Fitting a minibinder to a bacterial carrier domain

The surface this binder covers is a largely helical patch on a bacterial carrier domain-containing protein. Leucines, phenylalanines and a valine give it a hydrophobic character, with acidic and polar residues alongside. The binder, a helical protein of 94 residues, meets it with its third, fourth and fifth helices.

Target sequence: MNKQHVIDDLYLIMKDDMQLPHMDQFHANARLNQDLYLDSVQFLQLLLNLELKKGYNIPDDALSGEAFVSVDSLAEFLLSLQQEAV

Starting binder sequence: SSQDIKDVIDYLDEYADPKDQTIIDIKEVLKAIKKAVDEDSKDSIDEGKDKFNNFFDNVGFDDLIELLKYLKKDRKIYTKFVQSVVAFYNKINQ

Folding the sequences together gives this model.
């Protein structure tokens, strides 16, 4: 699994599962709120779908506001979490 | 479902900081959603919509993250919360 795989998973969830309207603006540097117009409820839906449909591990103590600025920052955050925690 | 919403409210009552304004506010939203589900009336749905939009339009992202940290301590509660919120969001935006 690499960052591009995670970015592809984000795209598929947002486009196919959530049917978000501005997916032609999706790219690695797109900001989730300012460029893709993800609101607070859609953010919740995205997290749940990542866990339930793609099997991502997102522990409660790992959540950080910095991770959810852009597609790239979220993908990097998710990738880092898929390593086994000690 | 109305029981799922009740389960989330009961969880927050037991485990979350009762003086946290974000916790106070989301509990009021959840109670309004539950009332709208139970009564299924225009007045209860309109009241729920007003409280829902006021909360989610104004909640800071950091406060939302902290709320999620409480909820994710119980995976079943977290799932019930998000599904209930999304279901009502879809209902009021049709």
């Amino acid at each position: 699994m690499n960052k591009q795989h995670v970015i592809d998973d984000l795209y598929l969830i947002m486009k196919d599962d959530m049917q978000l309207p501005h997916m032609d603006q999706f790219h690695a540097n797109a900001r989730l709120n300012q460029d893709l117009y993800l609101d607070s409820v859609q953010f919740l839906q995205l997290l749940l779908n990542l866990e339930l449909k793609k099997g991502y591990n997102i522990p409660d103590d790992a959540l950080s506001g910095e991770a959810f600025v852009s597609v790239d920052s979220l993908a990097e955050f998710l990738l880092s979490l898929q390593q086994e925690a000690v | 479902s109305s029981q799922d919403i009740k389960d989330v409210i009961d969880y927050l009552d037991e485990y979350a900081d009762p003086k946290d304004q974000t916790i106070i506010d989301i509990k009021e939203v959840l109670k309004a959603i539950k009332k709208a589900v139970d009564e299924d009336s225009k007045d209860s749905i309109d009241e729920g919509k007003d409280k829902f939009n006021n909360f989610f339009d104004n909640v800071g992202f950091d406060d939302l993250i902290e709320l999620l940290k409480y909820l994710k301590k119980d995976r079943k509660i977290y799932t019930k919360f998000v599904q209930s919120v999304v279901a009502f969001y879809n209902k009021i935006n049709q």

Every structure here, like every gain, loss or unchanged result, is computed rather than measured. Each step makes one or more replacements in the working design, meaning the best binder so far.

1. V59N and I65S make two binder positions polar. V59, in a loop, only grazes the target's S40, while I65 in helix 4 rests against the target's F43, L63 and F68. After these replacements, the binder is predicted to hold the target far more loosely than the working design does. N59 makes no lasting contact, S65 keeps only L63, and the binder's L64 and L68 also lose F43. Uncovering that ring is a plausible cause, though the two effects cannot be separated. Neither replacement is kept.

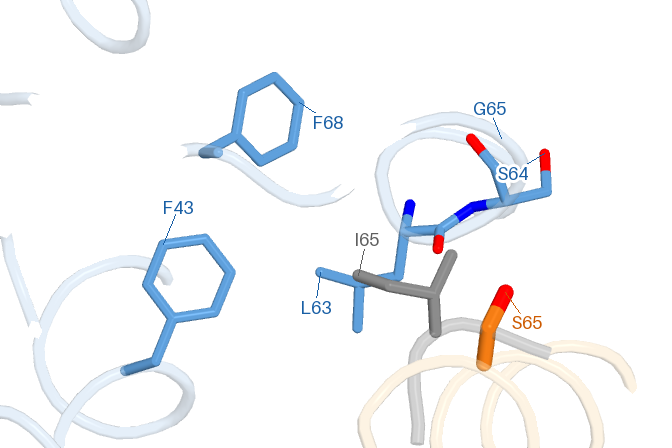
I65S near target F43, L63 and F68, with the old side chain in gray, the new one in orange and target residues in blue. Here and below, any dashes link polar atoms that lie close in one sampled model; the description keeps to bonds found in a majority of the models.

2. I65L exchanges the same isoleucine, which touches target F43, L63 and F68, for its isomer. This is expected to leave affinity essentially intact. L65 keeps F43 and L63 and trades F68 for the target's S64, while binder L68 slips off F43. A hydrophobic side chain of equal size seems able to do much the same job. The working design keeps I65.

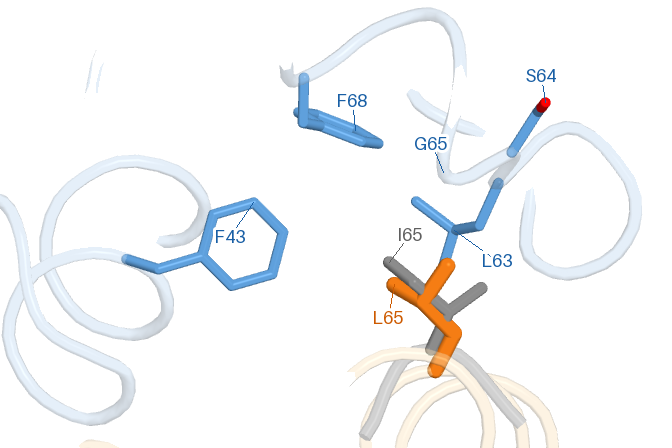
I65L beside target F43, L63, S64 and F68.

3. L64K puts a lysine in helix 4, where the leucine lies against target S40, F43 and L44. The replacement is predicted to strongly disfavor complex formation. K64 hydrogen-bonds to S40 but leaves F43 and L44. The binder's I65 and L68 lose F43 too, and its Y78 loses a hydrogen bond to target E51. The new polar contact probably cannot pay for placing a charge amid hydrophobic packing. L64 stays.

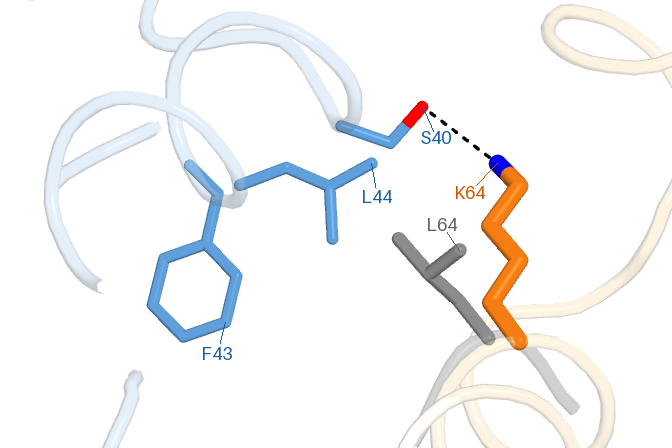
L64K with target S40, F43 and L44.

4. F61L and Y89V replace two aromatic binder residues with aliphatic ones. F61 in helix 4 touches target F43, G65 and F68, and Y89 in helix 5 lies against target V41 and D39, hydrogen-bonding to the latter. The variant is predicted to bind the target worse. L61 no longer reaches F68, and V89 keeps only V41. Either the shorter reach or the missing hydroxyl could be responsible, and the pair is dropped.

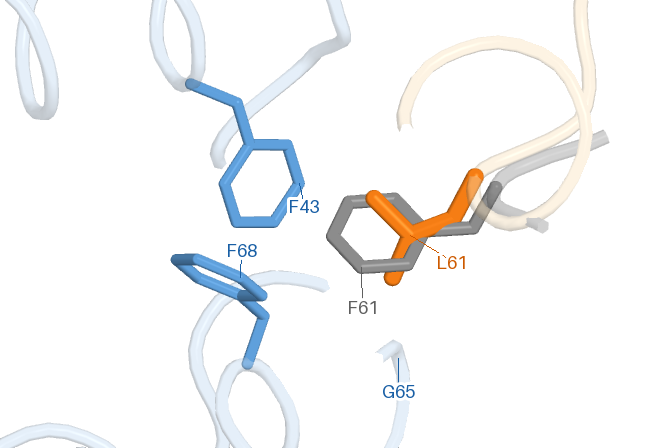
F61L next to target F43, G65 and F68.

5. Q83Y places a ring in helix 5, where the glutamine only brushes target L48. With this replacement, the modelled binder holds on about as tightly as the working design does. Y83 does settle against L48, but extra contact at the rim of the interface apparently adds little. The working design is unchanged.

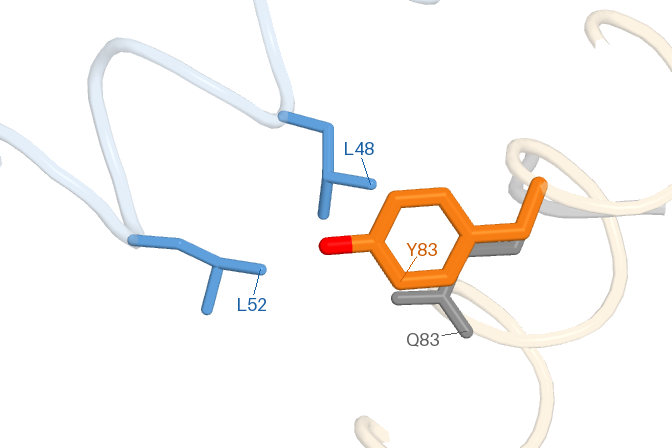
Q83Y near target L48 and L52.

6. V59I and F81Y each enlarge a binder side chain slightly. V59 skims target S40, and F81 in helix 5 skims target L44. Together they are expected to lower affinity. I59 remains marginal, Y81 now presses on L44, and a backbone hydrogen bond appears between binder F56 and S40. These contacts do not explain the loss. Partly burying the tyrosine hydroxyl might carry a cost, but neither replacement is tested alone. Both are discarded.

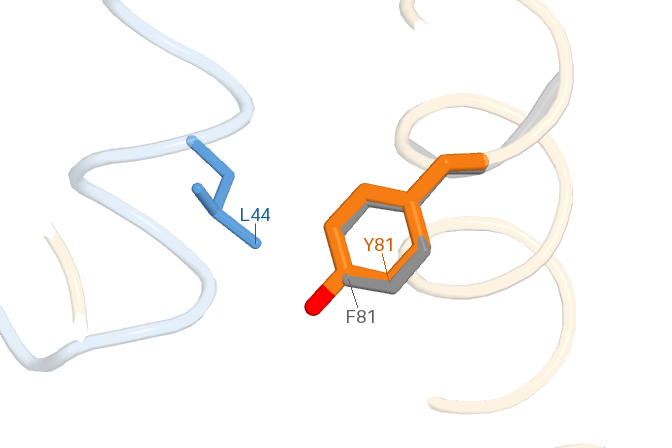
F81Y beside target L44.

7. R75K and Y78W both fall in helix 5. R75 has no lasting contact with the target, while Y78 rests on target L48 and hydrogen-bonds to E51. The pair is predicted to favor complex formation. W78 preserves both interactions and extends onto target L44 and L47, whereas K75 merely grazes L52. Binder F81 gains L44 as binder L64 loses it. The likeliest explanation is that the larger indole covers more leucine surface while still donating a hydrogen bond, though K75 may contribute. Both enter the working design.

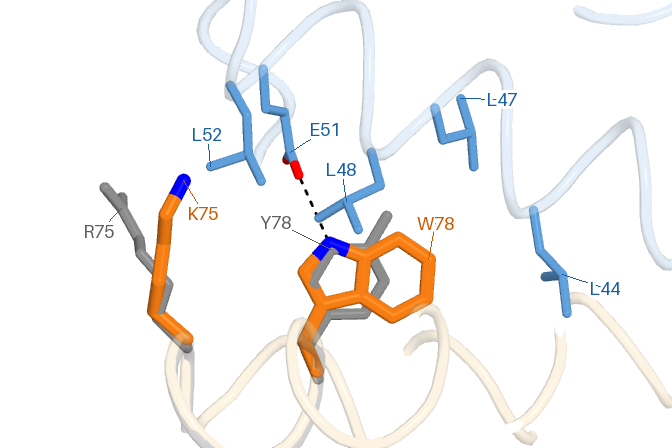
Y78W and R75K with target L44, L47, L48, E51 and L52.

8. F56L changes a helix 3 residue whose ring lies across target V41 and L44. The F56L variant is computed to bind far worse. L56 reaches only V41. Farther away, binder L64 loses target F43, and binder W78 and T79 lose target L48. This suggests that the phenylalanine both covers L44 and helps seat the neighboring helices. F56 is retained.

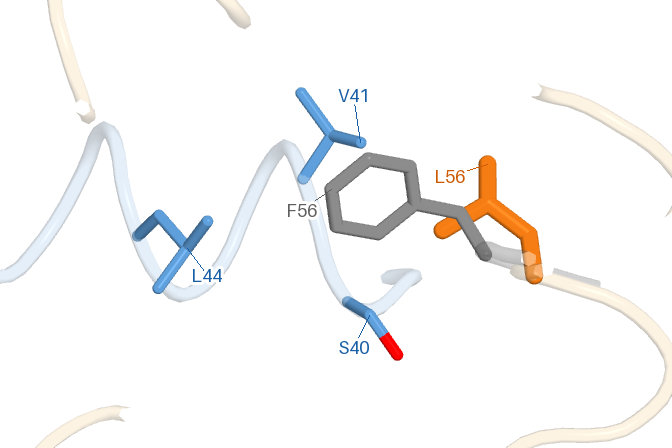
F56L near target S40, V41 and L44.

9. I65Y comes with Q83S. In the current working design, I65 touches target F43 and L63, and Q83 just reaches target L48. After both replacements, the binder is expected to hold on about as tightly as before. Y65 keeps F43 and L63, adds target S64, G65 and F68, and hydrogen-bonds to the S64 backbone, while S83 stays peripheral. However, binder F56, F61 and L64 each give up some of their former packing, so gains and losses may cancel. Neither is carried forward.

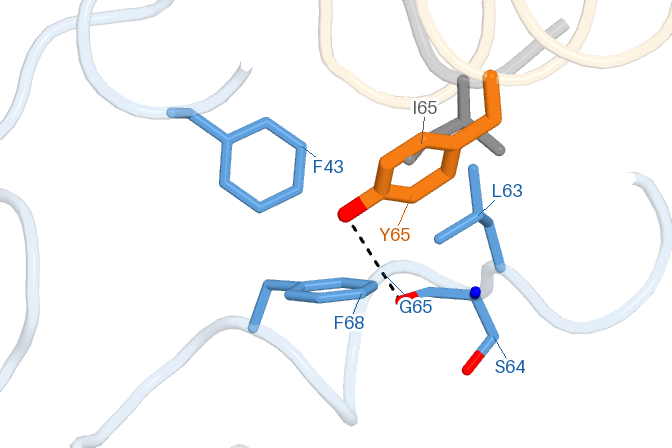
I65Y among target F43, L63, S64, G65 and F68.

10. L68V shortens a helix 4 side chain that contacts target F43, L44 and L63. In the predictions, it favors complex formation. V68 touches only L63, and the adjacent binder residue K69 gains a hydrogen bond to the L63 backbone. Perhaps the smaller side chain lets the helix settle more comfortably against this target loop, outweighing the lost packing. V68 joins the working design.

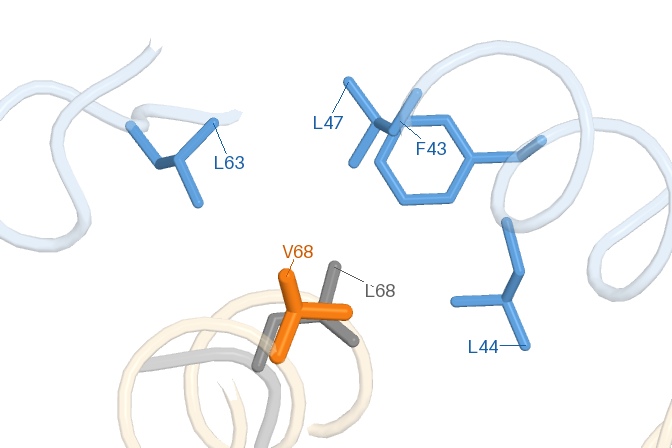
L68V with target F43, L44, L47 and L63.

11. I65K brings a charge to the position where isoleucine now meets target F43, L63 and F68. It is expected to lower affinity for the target. K65 holds only L63, and binder K69 loses its hydrogen bond to that residue's backbone. Like serine, and unlike leucine or tyrosine, lysine fails to cover F43, which suggests that this ring needs a sizable hydrophobic or aromatic partner. I65 stays.

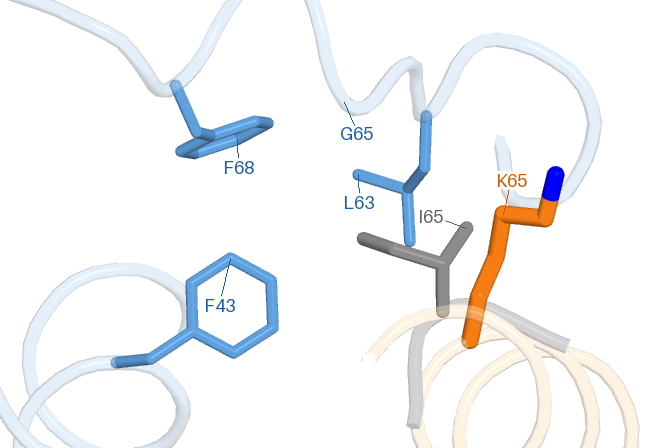
I65K beside target F43, L63 and F68.

12. K91H alters a helix 5 residue with no stable contact to the target. The K91H variant is predicted to bind about as well as the working design. The histidine makes no lasting contact either, so the position probably matters little to recognition. The replacement is not adopted.

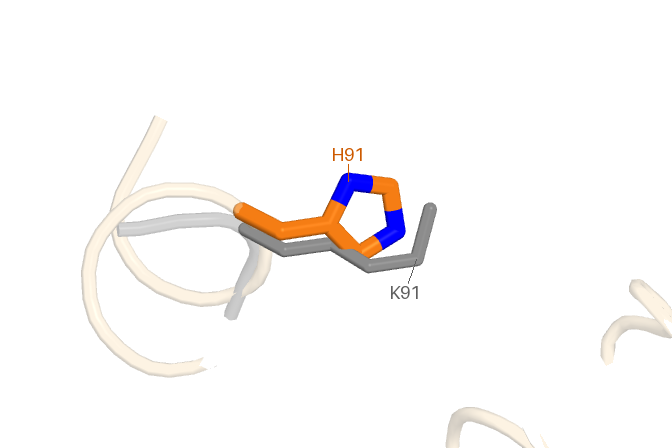
K91H, with no target residue near enough to be drawn.

13. T79I swaps a helix 5 threonine, which leans on target L48, for a larger and fully nonpolar residue. After T79I, the binder's computed hold on the target is about as tight as the working design's. I79 touches target L52 instead of L48, and exchanging one leucine for another appears to be an even trade. T79 remains.

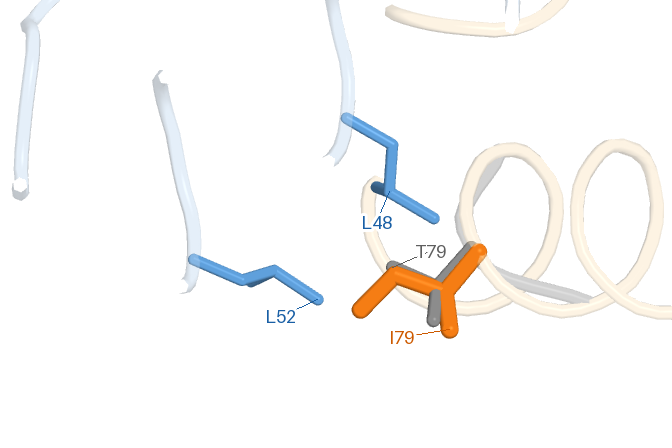
T79I near target L48 and L52.

14. S1G removes the side chain from the binder's first residue, which sits in a loop and has no persistent contact with the target. The replacement is expected to raise affinity. G1 does not engage the target either, so the contacts offer no explanation and no general rule follows. G1 is carried into the working design.

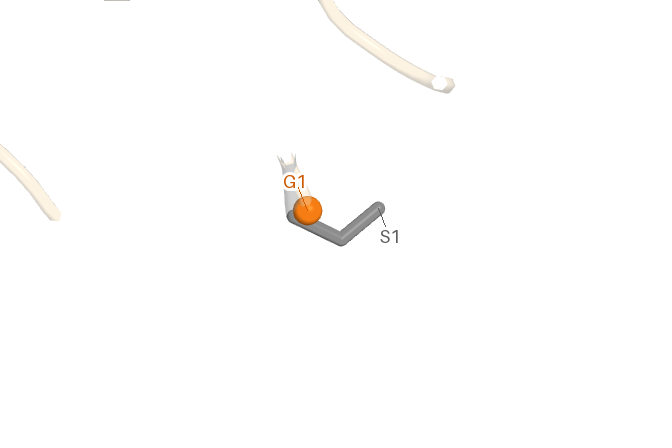
S1G, with no target residue close enough to appear.

15. V82A and Y89G trim two residues of helix 5. V82 sits against target L44 and L48, while Y89 touches target V41 and hydrogen-bonds to D39. The combination is predicted to disfavor complex formation. A82 keeps only L48, G89 has no stable contact, and binder K69 loses its hydrogen bond to target L63. Reduced packing, the missing bond to D39 and glycine's tendency to loosen helices could all play a part. Both replacements are set aside.

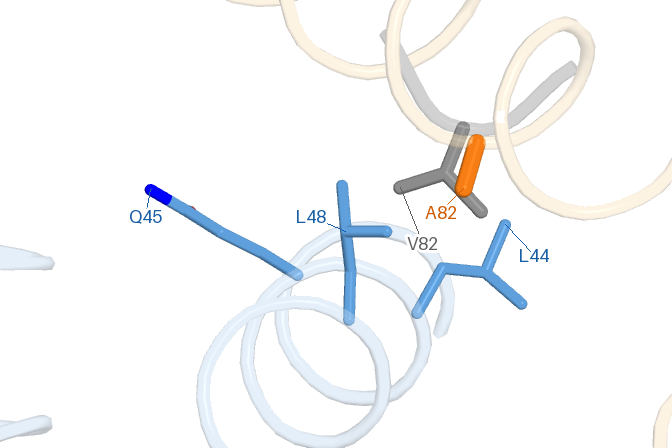
V82A with target L44, Q45 and L48.

16. I65V and V82L shrink one hydrophobic binder residue and enlarge another. I65 at this point contacts target F43 and F68, and V82 contacts target L44 and L48. The variant is predicted to bind far worse. V65 only brushes target F43 and G65. L82 keeps L44 and L48, but binder W78 loses both, and K69 loses its hydrogen bond to target L63. Valine may be too short at 65, leucine may crowd the tryptophan, or both. Neither is kept.

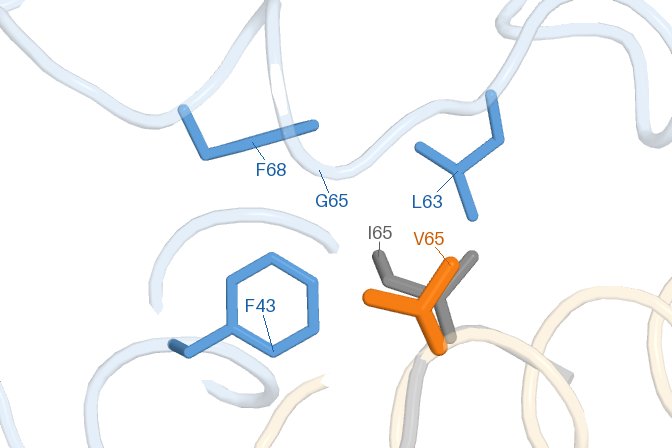
I65V near target F43, L63, G65 and F68.

The best design overall is the working design from step 14, which carries S1G, L68V, R75K and Y78W. It is predicted to bind far better than the starting design, and its interface is modelled with confidence.

Final binder sequence: GSQDIKDVIDYLDEYADPKDQTIIDIKEVLKAIKKAVDEDSKDSIDEGKDKFNNFFDNVGFDDLIELVKYLKKDKKIWTKFVQSVVAFYNKINQ

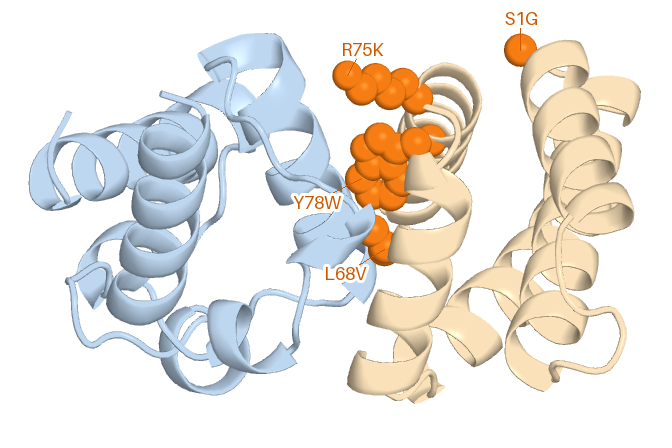
The whole final complex, with the target in pale blue, the binder in pale orange and the side chains that differ from the start as orange spheres.

For this target, the predictions favor well-fitted hydrophobic cover over V41, F43, L44 and L48. On the binder, that means phenylalanine at 56, leucine at 64, and a side chain at 65 that packs against F43, where isoleucine, leucine and apparently tyrosine all serve. Tryptophan at 78, tested only alongside K75, spans the target's leucines while bonding to E51. Fit seems to count for more than bulk, since valine is preferred to leucine at 68 and larger residues at 79 and 83 bring no clear gain. The binder's F61, V82 and Y89 are also worth keeping, although the evidence for them comes from paired replacements.

Polar contacts surround this core in the final model. Binder Y89 hydrogen-bonds to target D39, K69 and K72 reach the target backbone at L63 and I58, and K72 and K73 form salt bridges with target E51 and D60, respectively. These lysines suit the acidic rim, but no step tests them directly.

The predictions argue against lysine at binder positions 64 and 65 and against trading the ring at 56 for leucine. Less directly, they warn against small residues at 65, resizing V82, and removing the rings at 61 and 89. They favor keeping charge at the rim and sizing each hydrophobic side chain so that its neighbors stay seated on the target.